# Minibinder edits against a VapC family toxin

The target was a type II toxin-antitoxin system VapC family toxin from a Planctomycetota bacterium.

Target sequence: MKLYIETSVPNMLYADDAPEKRRVTEVFFEWLDVCAHELFVSAVVAEEIGRAGEPKRTRMRRALEGVRVRTLSMTAQARQIARVYVEAGIVPVRYRNDAAHVAVAVWHRMDVVVSWNMEHLVKVSRIERFNQVNAVLGLPPIRIHTPEEVIDL

Starting binder: DEDEEEAIEALFAFFGRLGPDFAAQAEALLGDEEAARRAVEALGAQLEEIREEADDDDDEETQRRLIKVVALKVFLERAIELQ

The predicted pose of the binder on its target:
């Protein structure tokens, strides 16, 4: 499968307030090192990591370099898809980066978005709305799962 | 310029899915900026009307129509910005 690693995943490695999710995420990165899947991030992920303070920014970059991810480009088409997601009311405009993650993944034909963002991404009703838009635009459906769920696929 | 060309291609591809009449209409609108801006305003008004209906009617066809209007408006706005 082609797995898109959304920013909340490397961020969780360094979350002091969620030790259980942090441990699951550590296991996930060990699994990525030996899995047969293709791994991707995007310019949106790079931008979000770049806004983090040190030492978290450097640690997240090292974690992603360790699993040899490829970087997807933010194309004009992905930007327009993200604007459609926001204008359709799937996510609030202040969370437009969440729409951008899904749009980049869909445009580049990723199989799964991997995320801890249960508020805007890993939520059944939200995933259904994203895929309603994808169907209208003639785009393939996207799956969105937590790291724990992806390991069991 | 590469981003502009890509956005215009996406607009025409989307209009082509709606049929040849819509593709020709989209091309004509891009040749007349004032007409294109009026079309964006009309699509905005149509979108608000559909949103009121969607609150009272959640069927799949109404949602598909809303998404088509949103997509058309978003792509047309982008094409105008690139001119």
């Amino acid at each position: 499968m082609k797995l898109y690693i959304e920013t909340s995943v490397p961020n969780m490695l360094y979350a002091d307030d969620a030790p259980e999710k942090r441990r699951v995420t550590e296991v996930f990165f060990e699994w990525l090192d030996v899995c047969a899947h293709e791994l991707f991030v995007s310019a949106v992920v790079a931008e979000e990591i770049g806004r983090a303070g040190e030492p978290k920014r450097t640690r997240m970059r090292r974690a992603l370099e360790g699993v040899r991810v490829r970087t997807l480009s933010m194309t004009a088409q992905a930007r327009q898809i993200a604007r459609v997601y926001v204008e359709a009311g799937i996510v609030p405009v202040r969370y437009r980066n969440d729409a951008a993650h899904v749009a980049v993944a869909v445009w580049h034909r990723m199989d799964v978005v991997v995320s801890w963002n249960m508020e805007h991404l890993v939520k059944v009703s939200r995933i259904e709305r994203f895929n309603q838009v994808n169907a209208v635009l003639g785009l393939p459906p996207i799956r969105i799962h937590t790291p724990e769920e992806v390991i069991d696929l | 310029d590469e981003d502009e060309e890509e956005a215009i291609e996406a607009l025409f591809a989307f209009f082509g899915r709606l049929g040849p009449d819509f593709a020709a209409q989209a091309e004509a609108l891009l040749g007349d900026e004032e007409a294109a801006r009026r079309a964006v305003e009309a699509l905005g008004a149509q979108l608000e009307e559909i949103r009121e209906e969607a609150d009272d009617d959640d069927d799949e066809e109404t949602q598909r129509r809303l998404i088509k209007v949103v997509a058309l408006k978003v792509f047309l706005e982008r094409a105008i910005e690139l001119q």

All structures and binding effects described here were computed, not measured in a laboratory.

## Step 1: phenylalanine 14, valine 70 and arginine 78 to tyrosine

With these three tyrosines, the model indicated weaker binding than for the starting design, which remained the running best. On binder helix 1, Tyr14 kept the old contact with the target's Leu137 and added Trp107 and Leu139. On helix 4, Tyr78 still met the target's Gln80, but Tyr70 lost Val84. The binder's Arg51 also lost its hydrogen bond to the target's Glu87 backbone. No single edit could be blamed.

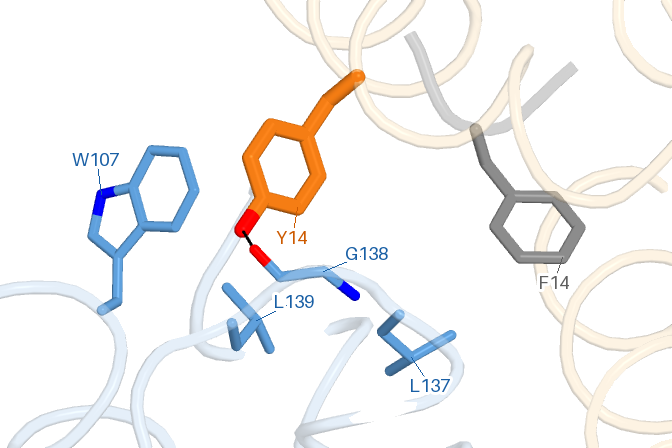
Phenylalanine 14 to tyrosine near target Trp107, Leu137 and Leu139, the old binder overlaid on the new pose, with the old side chain gray, the new orange and target residues blue. Only one of the repeated predictions is pictured each time, with dashes for its possible hydrogen bonds; a bond that most other predictions lack is treated as absent in the text.

## Step 2: isoleucine 67 to phenylalanine

Bearing this substitution, the binder was predicted to bind far less strongly, and the edit was dropped. Ile67, on helix 4, had rested against the target's Gln132, Val133 and Val136. The variant could not be docked reliably, perhaps because a rigid ring fitted this patch poorly despite being hydrophobic.

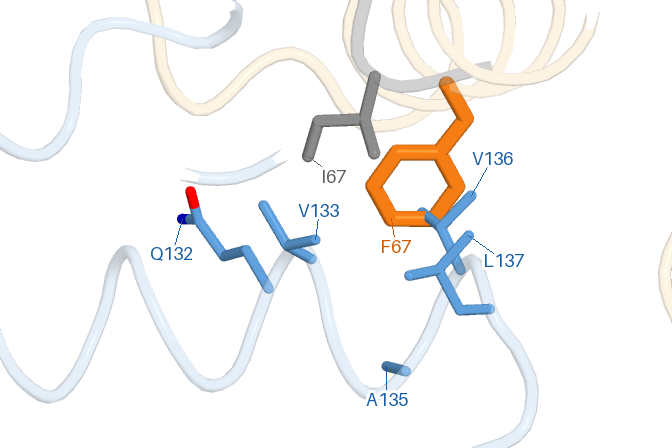
Isoleucine 67 to phenylalanine, overlaid on the earlier pose near target Gln132, Val133 and Val136.

## Step 3: isoleucine 67 to glutamate

Predicted affinity fell sharply with Glu67, which was also discarded. Again no dependable pose emerged. Burying a charge against the target's two valines would be costly, so the two substitutions together suggested that both shape and nonpolar character mattered here.

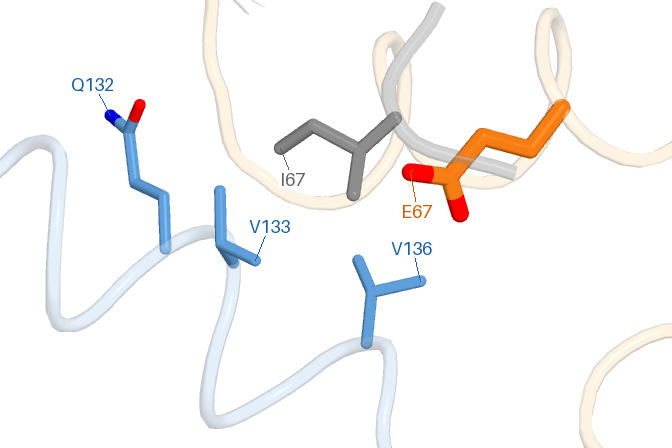
Isoleucine 67 to glutamate, overlaid on the earlier pose near target Gln132, Val133 and Val136.

## Step 4: aspartate 3 to phenylalanine

The model showed essentially unaltered binding with Phe3, so aspartate stayed. Near the start of helix 1, the ring lay against the target's Ala76, which aspartate had only grazed. This peripheral contact apparently added little.

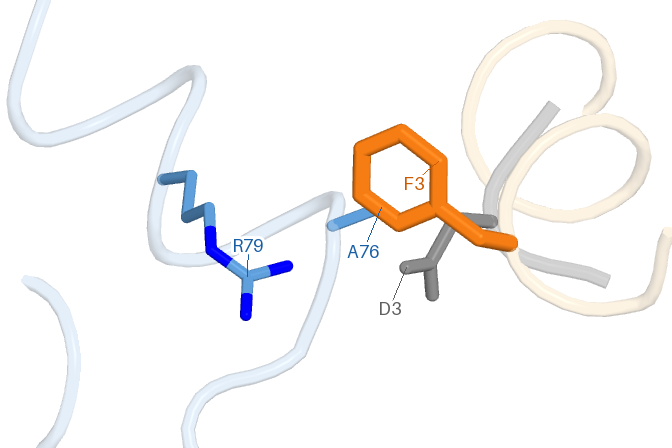
Aspartate 3 to phenylalanine beside target Ala76 and Arg79.

## Step 5: glutamate 6 to arginine, lysine 68 to leucine, valine 70 to tyrosine

Carrying these substitutions, the binder was expected to bind much more weakly, and none was kept. Its placement on the target became uncertain. Glu6 on helix 1 and Lys68 on helix 4 had only brushed the target's Gln77 and Val136, respectively, whereas Val70 had contacted Val84, Glu87 and Ala88. Tyr70 was a suspect, shared with step 1, but was never tested alone.

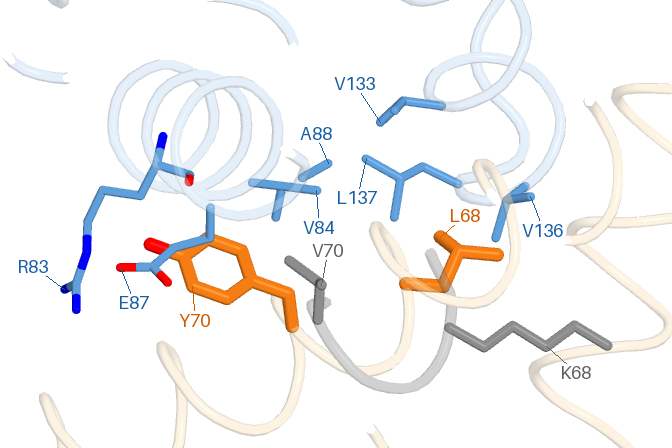
Valine 70 to tyrosine and lysine 68 to leucine, overlaid on the earlier pose near target Val84, Glu87, Ala88 and Val136.

## Step 6: glutamate 81 to histidine

Computed affinity went down with His81, and the edit was rejected. Glu81, late in helix 4, had lightly touched the target's Arg83, while histidine made no lasting contact. Removing a negative charge near that arginine may have cost some attraction.

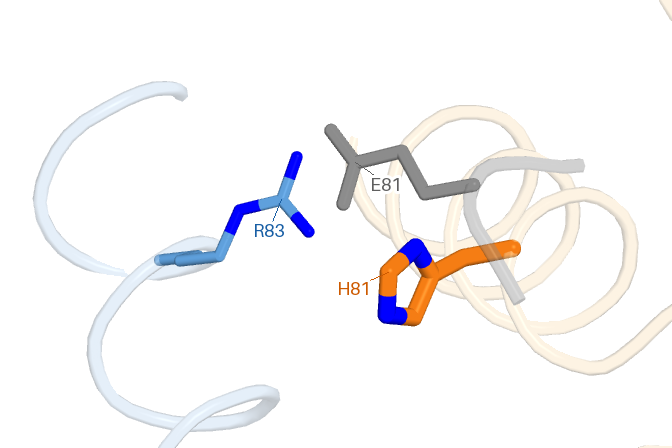
Glutamate 81 to histidine near target Arg83.

## Step 7: leucine 47 to alanine

Modelling Ala47 gave improved binding, and this design became the running best. Neither side chain at this helix 3 position held a contact with the target. The binder's Val74 traded the target's Glu87 for Gln80, and its Lys73 came near the like-charged Arg83. These shifts did not explain the gain, which may have arisen from packing within the binder.

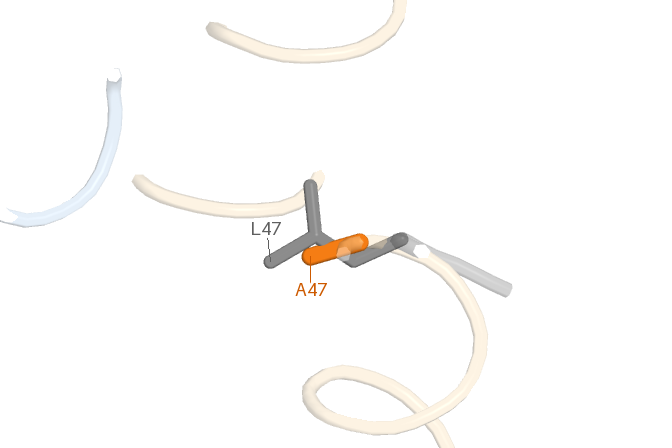
Leucine 47 to alanine, with no target residue close enough to draw.

## Step 8: valine 70 to serine

With this substitution, the binder was predicted to bind less strongly than the running best, so valine stayed. Ser70 hydrogen-bonded to the target's Glu87 backbone and touched Ala88, but gave up Val84. Two like-charge pairings across the interface also disappeared. Those apparent gains seemingly could not replace valine's nonpolar packing.

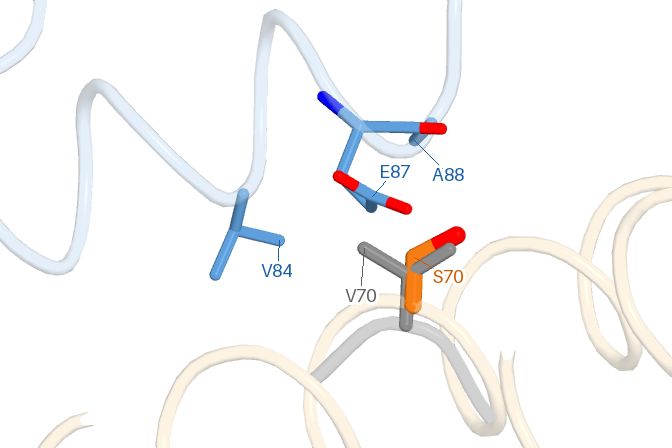
Valine 70 to serine beside target Val84, Glu87 and Ala88.

## Step 9: phenylalanine 14 to methionine

Predicted affinity rose with Met14, which joined Ala47 in the running best. Phenylalanine had leaned on the target's Leu137, whereas methionine reached Gln77 and Ile81. The binder's Leu18 now covered Leu137, and its Arg17 formed hydrogen bonds to the backbone of Leu137 and Gly138. The flexible, unbranched side chain may have let helix 1 settle more comfortably.

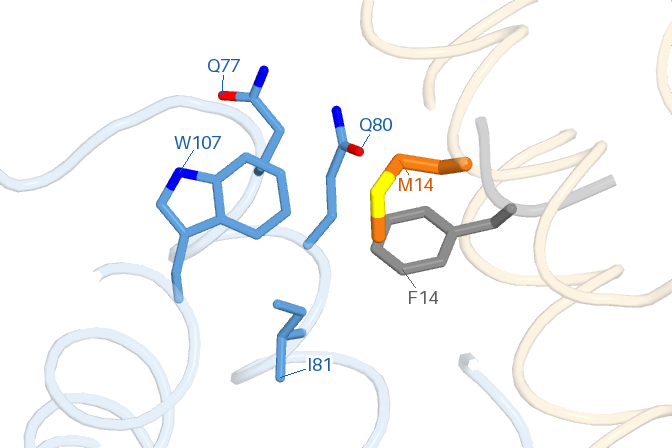
Phenylalanine 14 to methionine near target Gln77, Gln80 and Ile81, with the old binder overlaid on the new pose.

## Step 10: leucine 66 to isoleucine, isoleucine 67 to alanine, alanine 71 to glutamate

For these helix 4 edits, the model indicated severely impaired binding, and all were dropped. No trustworthy pose was found. Leu66 had made no stable target contact, but Ala67 shortened the side chain facing the target's Val133 and Val136, and Glu71 put a charge where alanine had met Val84. Either could have disrupted the interface.

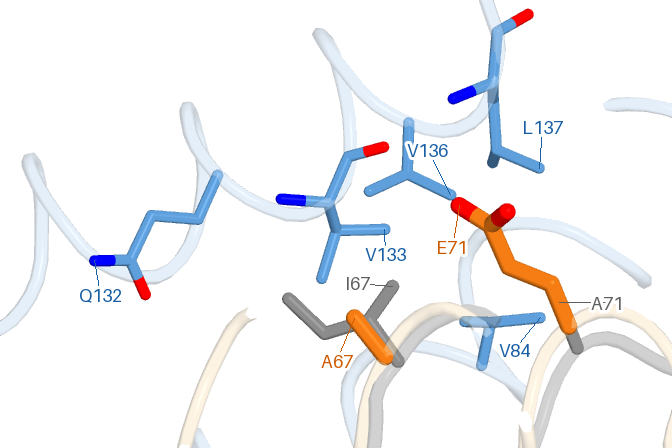
Isoleucine 67 to alanine and alanine 71 to glutamate, overlaid on the earlier pose near target Val84, Val133 and Val136.

## Step 11: alanine 7 to glutamate, leucine 66 and phenylalanine 75 to tyrosine

Bearing these substitutions, the binder was predicted to bind more strongly, and all three entered the running best. Glu7 on helix 1 reached the target's Ala76, and Tyr66 on helix 4 reached Ala88, where their predecessors had made no sustained contact. Tyr75 kept the target's Gln80 but released Val84 and Leu137. The binder's Arg17 and Arg51 each lost a hydrogen bond to the target backbone. A wider footprint may have outweighed these losses, though no edit was isolated.

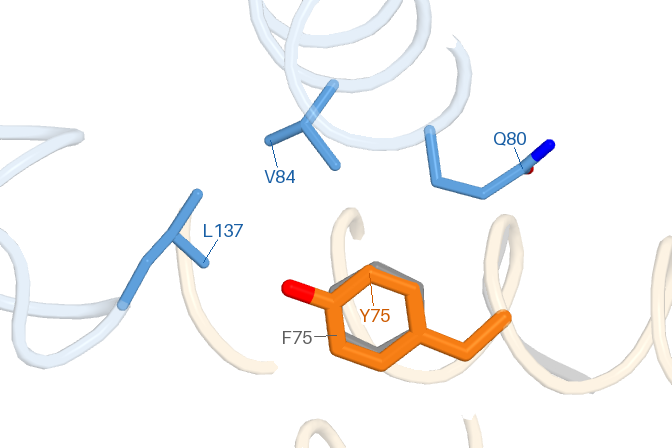
Phenylalanine 75 to tyrosine near target Gln80, Val84 and Leu137.

## Step 12: glutamate 7 to aspartate, arginine 17 to tyrosine, arginine 64 to methionine

Computed affinity dropped steeply with this combination, which was set aside. Asp7 and, on helix 4, Met64 preserved contacts with the target's Ala76 and Val136, respectively. On helix 1, Tyr17 lay against the target's Leu137 and Gly138 without arginine's hydrogen bond, and neighbouring Leu18 lost both Val136 and Leu137. That lost hydrophobic packing plausibly contributed.

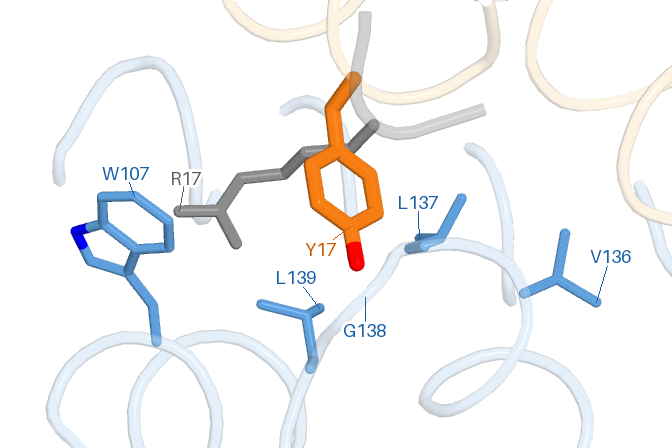
Arginine 17 to tyrosine near target Leu137 and Gly138.

## Step 13: valine 74 to threonine

The model gave far weaker binding for Thr74, so valine was retained. On helix 4, Val74 had contacted the target's Arg83, Val84 and Glu87, while threonine kept only Glu87. Since the two side chains are similar in size and shape, replacing a methyl with a hydroxyl was the likely problem.

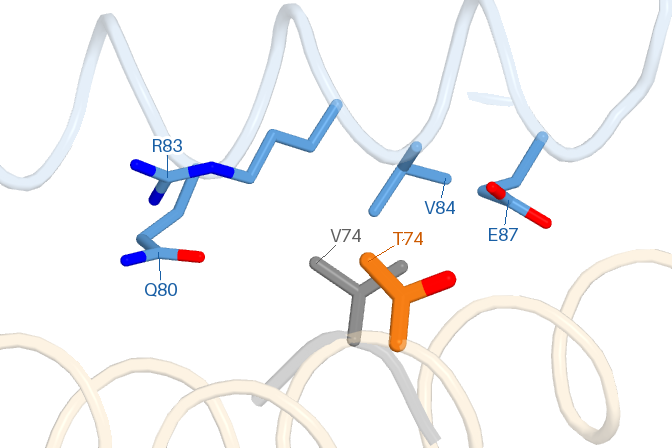
Valine 74 to threonine beside target Arg83, Val84 and Glu87.

## Step 14: alanine 10 to lysine, leucine 11 to glutamine, glutamate 81 to leucine

With these substitutions, the binder was expected to bind much less strongly, and the running best stood. The variant had no reliable pose. On helix 1, Ala10 had sat against the target's Gln77 and Leu11 had skimmed Gln80. Crowding by lysine, a polar residue at position 11 and the loss of Glu81's charge were all possible causes.

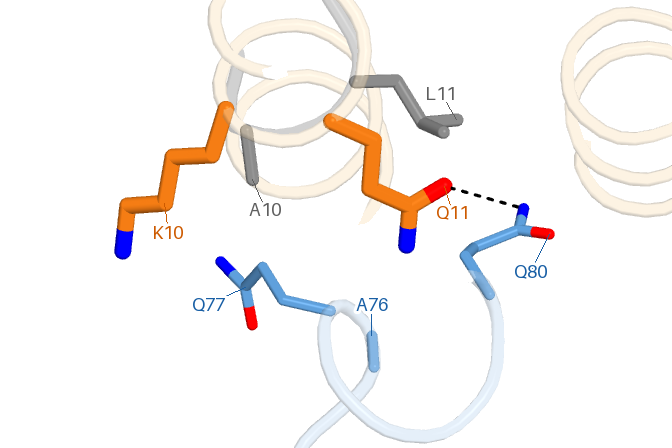
Leucine 11 to glutamine and alanine 10 to lysine near target Ala76, Gln77 and Gln80.

## Step 15: methionine 14 to leucine, lysine 68 and arginine 78 to asparagine

Predicted affinity was far lower with these edits, and none was adopted. Leu14 touched the target's Ile81 in place of Gln77 and Gln80, while Asn68 remained marginal. Asn78 gained hydrogen bonds to the target's Gln80 and Arg83, and the binder's Glu7 formed a salt bridge with Arg79. However, the binder's Ala71 left Val84 and its Tyr75 left Gln80, suggesting that the new polar bonds did not compensate for poorer seating of helix 4.

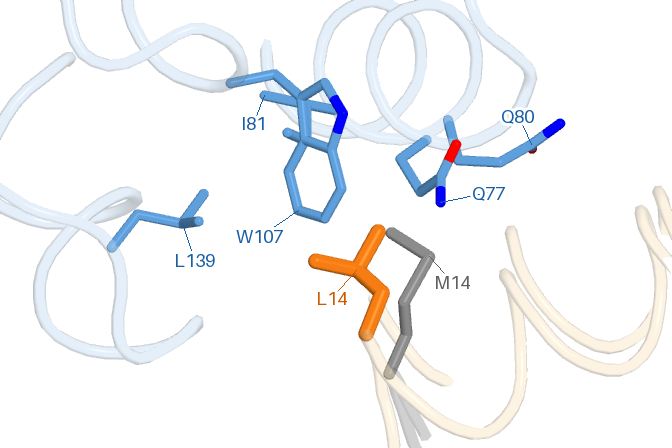
Methionine 14 to leucine near target Gln77, Gln80 and Ile81.

## Step 16: leucine 11 to valine

Modelling Val11 gave greatly impaired binding, so leucine stayed. Both residues only grazed the target's Gln80, and the binder's Tyr75 even gained Val84, so the contacts did not explain the drop. Leucine may have supported the binder's own fold, as valine is shorter and less suited to helices.

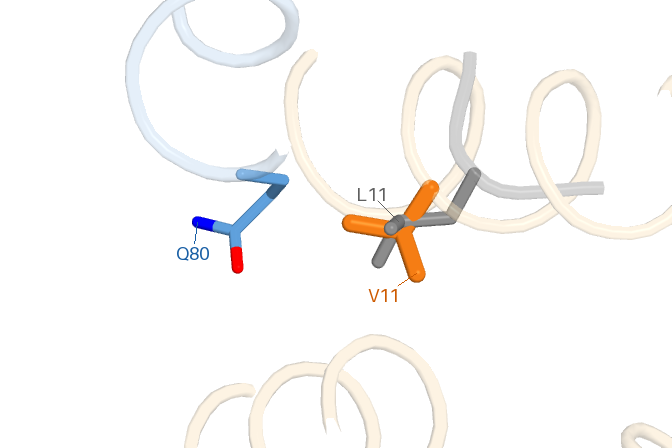
Leucine 11 to valine near target Gln80.

## Step 17: glutamate 7 to leucine, leucine 18 to isoleucine, valine 70 to histidine

Carrying these substitutions, the binder was predicted to bind far more weakly, and they were discarded. It could not be placed with confidence. All three had replaced contact residues: Glu7 against the target's Ala76, Leu18 against Val136 and Leu137, and Val70 against Glu87 and Ala88. Their separate effects were unknown.

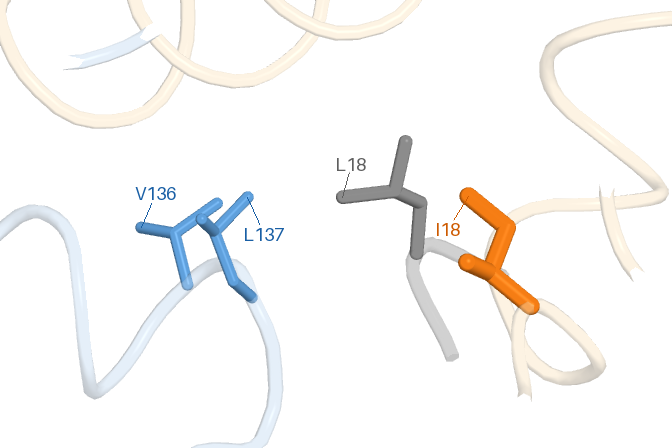
Leucine 18 to isoleucine, overlaid on the earlier pose near target Val136 and Leu137.

## Step 18: arginine 17 to asparagine, alanine 47 to leucine, lysine 68 to arginine

Computed affinity stayed about level with these edits, leaving the running best unchanged. Asn17 lost the hydrogen bond to the target's Gly138, Leu47 stayed off the interface, and Arg68 only brushed Val136. The binder's Val70 regained Val84, while Tyr66 lost Ala88 and Lys73 lost its salt bridge to Glu87. Either Arg17 and Ala47 were dispensable here, or opposing effects cancelled.

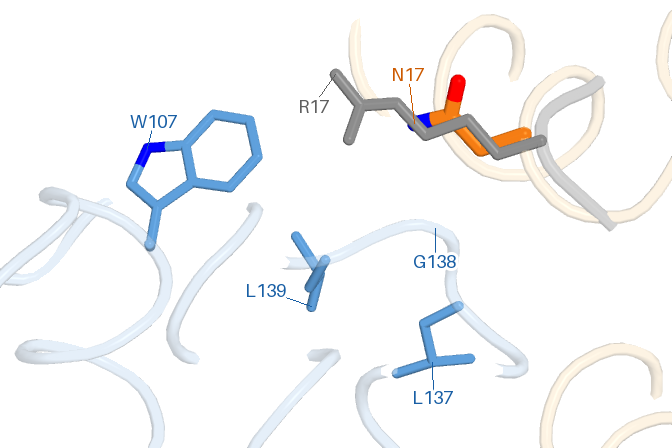
Arginine 17 to asparagine near target Leu137 and Gly138.

## The overall best design

The design from step 11 was the overall best, carrying Glu7, Met14, Ala47, Tyr66 and Tyr75. It was predicted to bind far better than the start, with a confidently modelled interface.

Final binder: DEDEEEEIEALFAMFGRLGPDFAAQAEALLGDEEAARRAVEALGAQAEEIREEADDDDDEETQRRYIKVVALKVYLERAIELQ

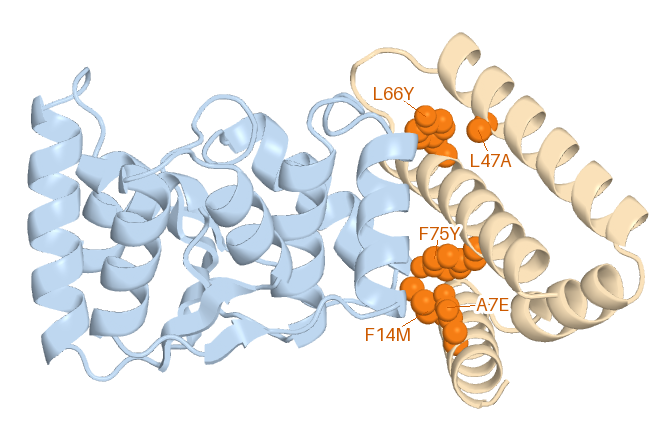
The final complex, with the target pale blue, the binder pale orange and side chains that differ from the start as orange spheres.

## What this target wants from a binder

The predictions favored compact nonpolar side chains on binder helix 4: Ile67 against the target's Gln132, Val133 and Val136, Val70 against Glu87 and Ala88, and Val74 against Arg83, Val84 and Glu87. Ala71 also sat against Val84, though it was never changed alone. On helix 1, they favored flexible Met14 near the target's Gln77 and Gln80, accompanied by Leu18 on Val136 and Leu137. Glu7, Tyr66 and Tyr75 were supported only as a group.

The predictions argued against a ring or negative charge at binder position 67, and against hydroxyl side chains at 70 and 74, even where a hydrogen bond resulted. They also favored keeping Leu11 and Glu81, despite how little either touched the target.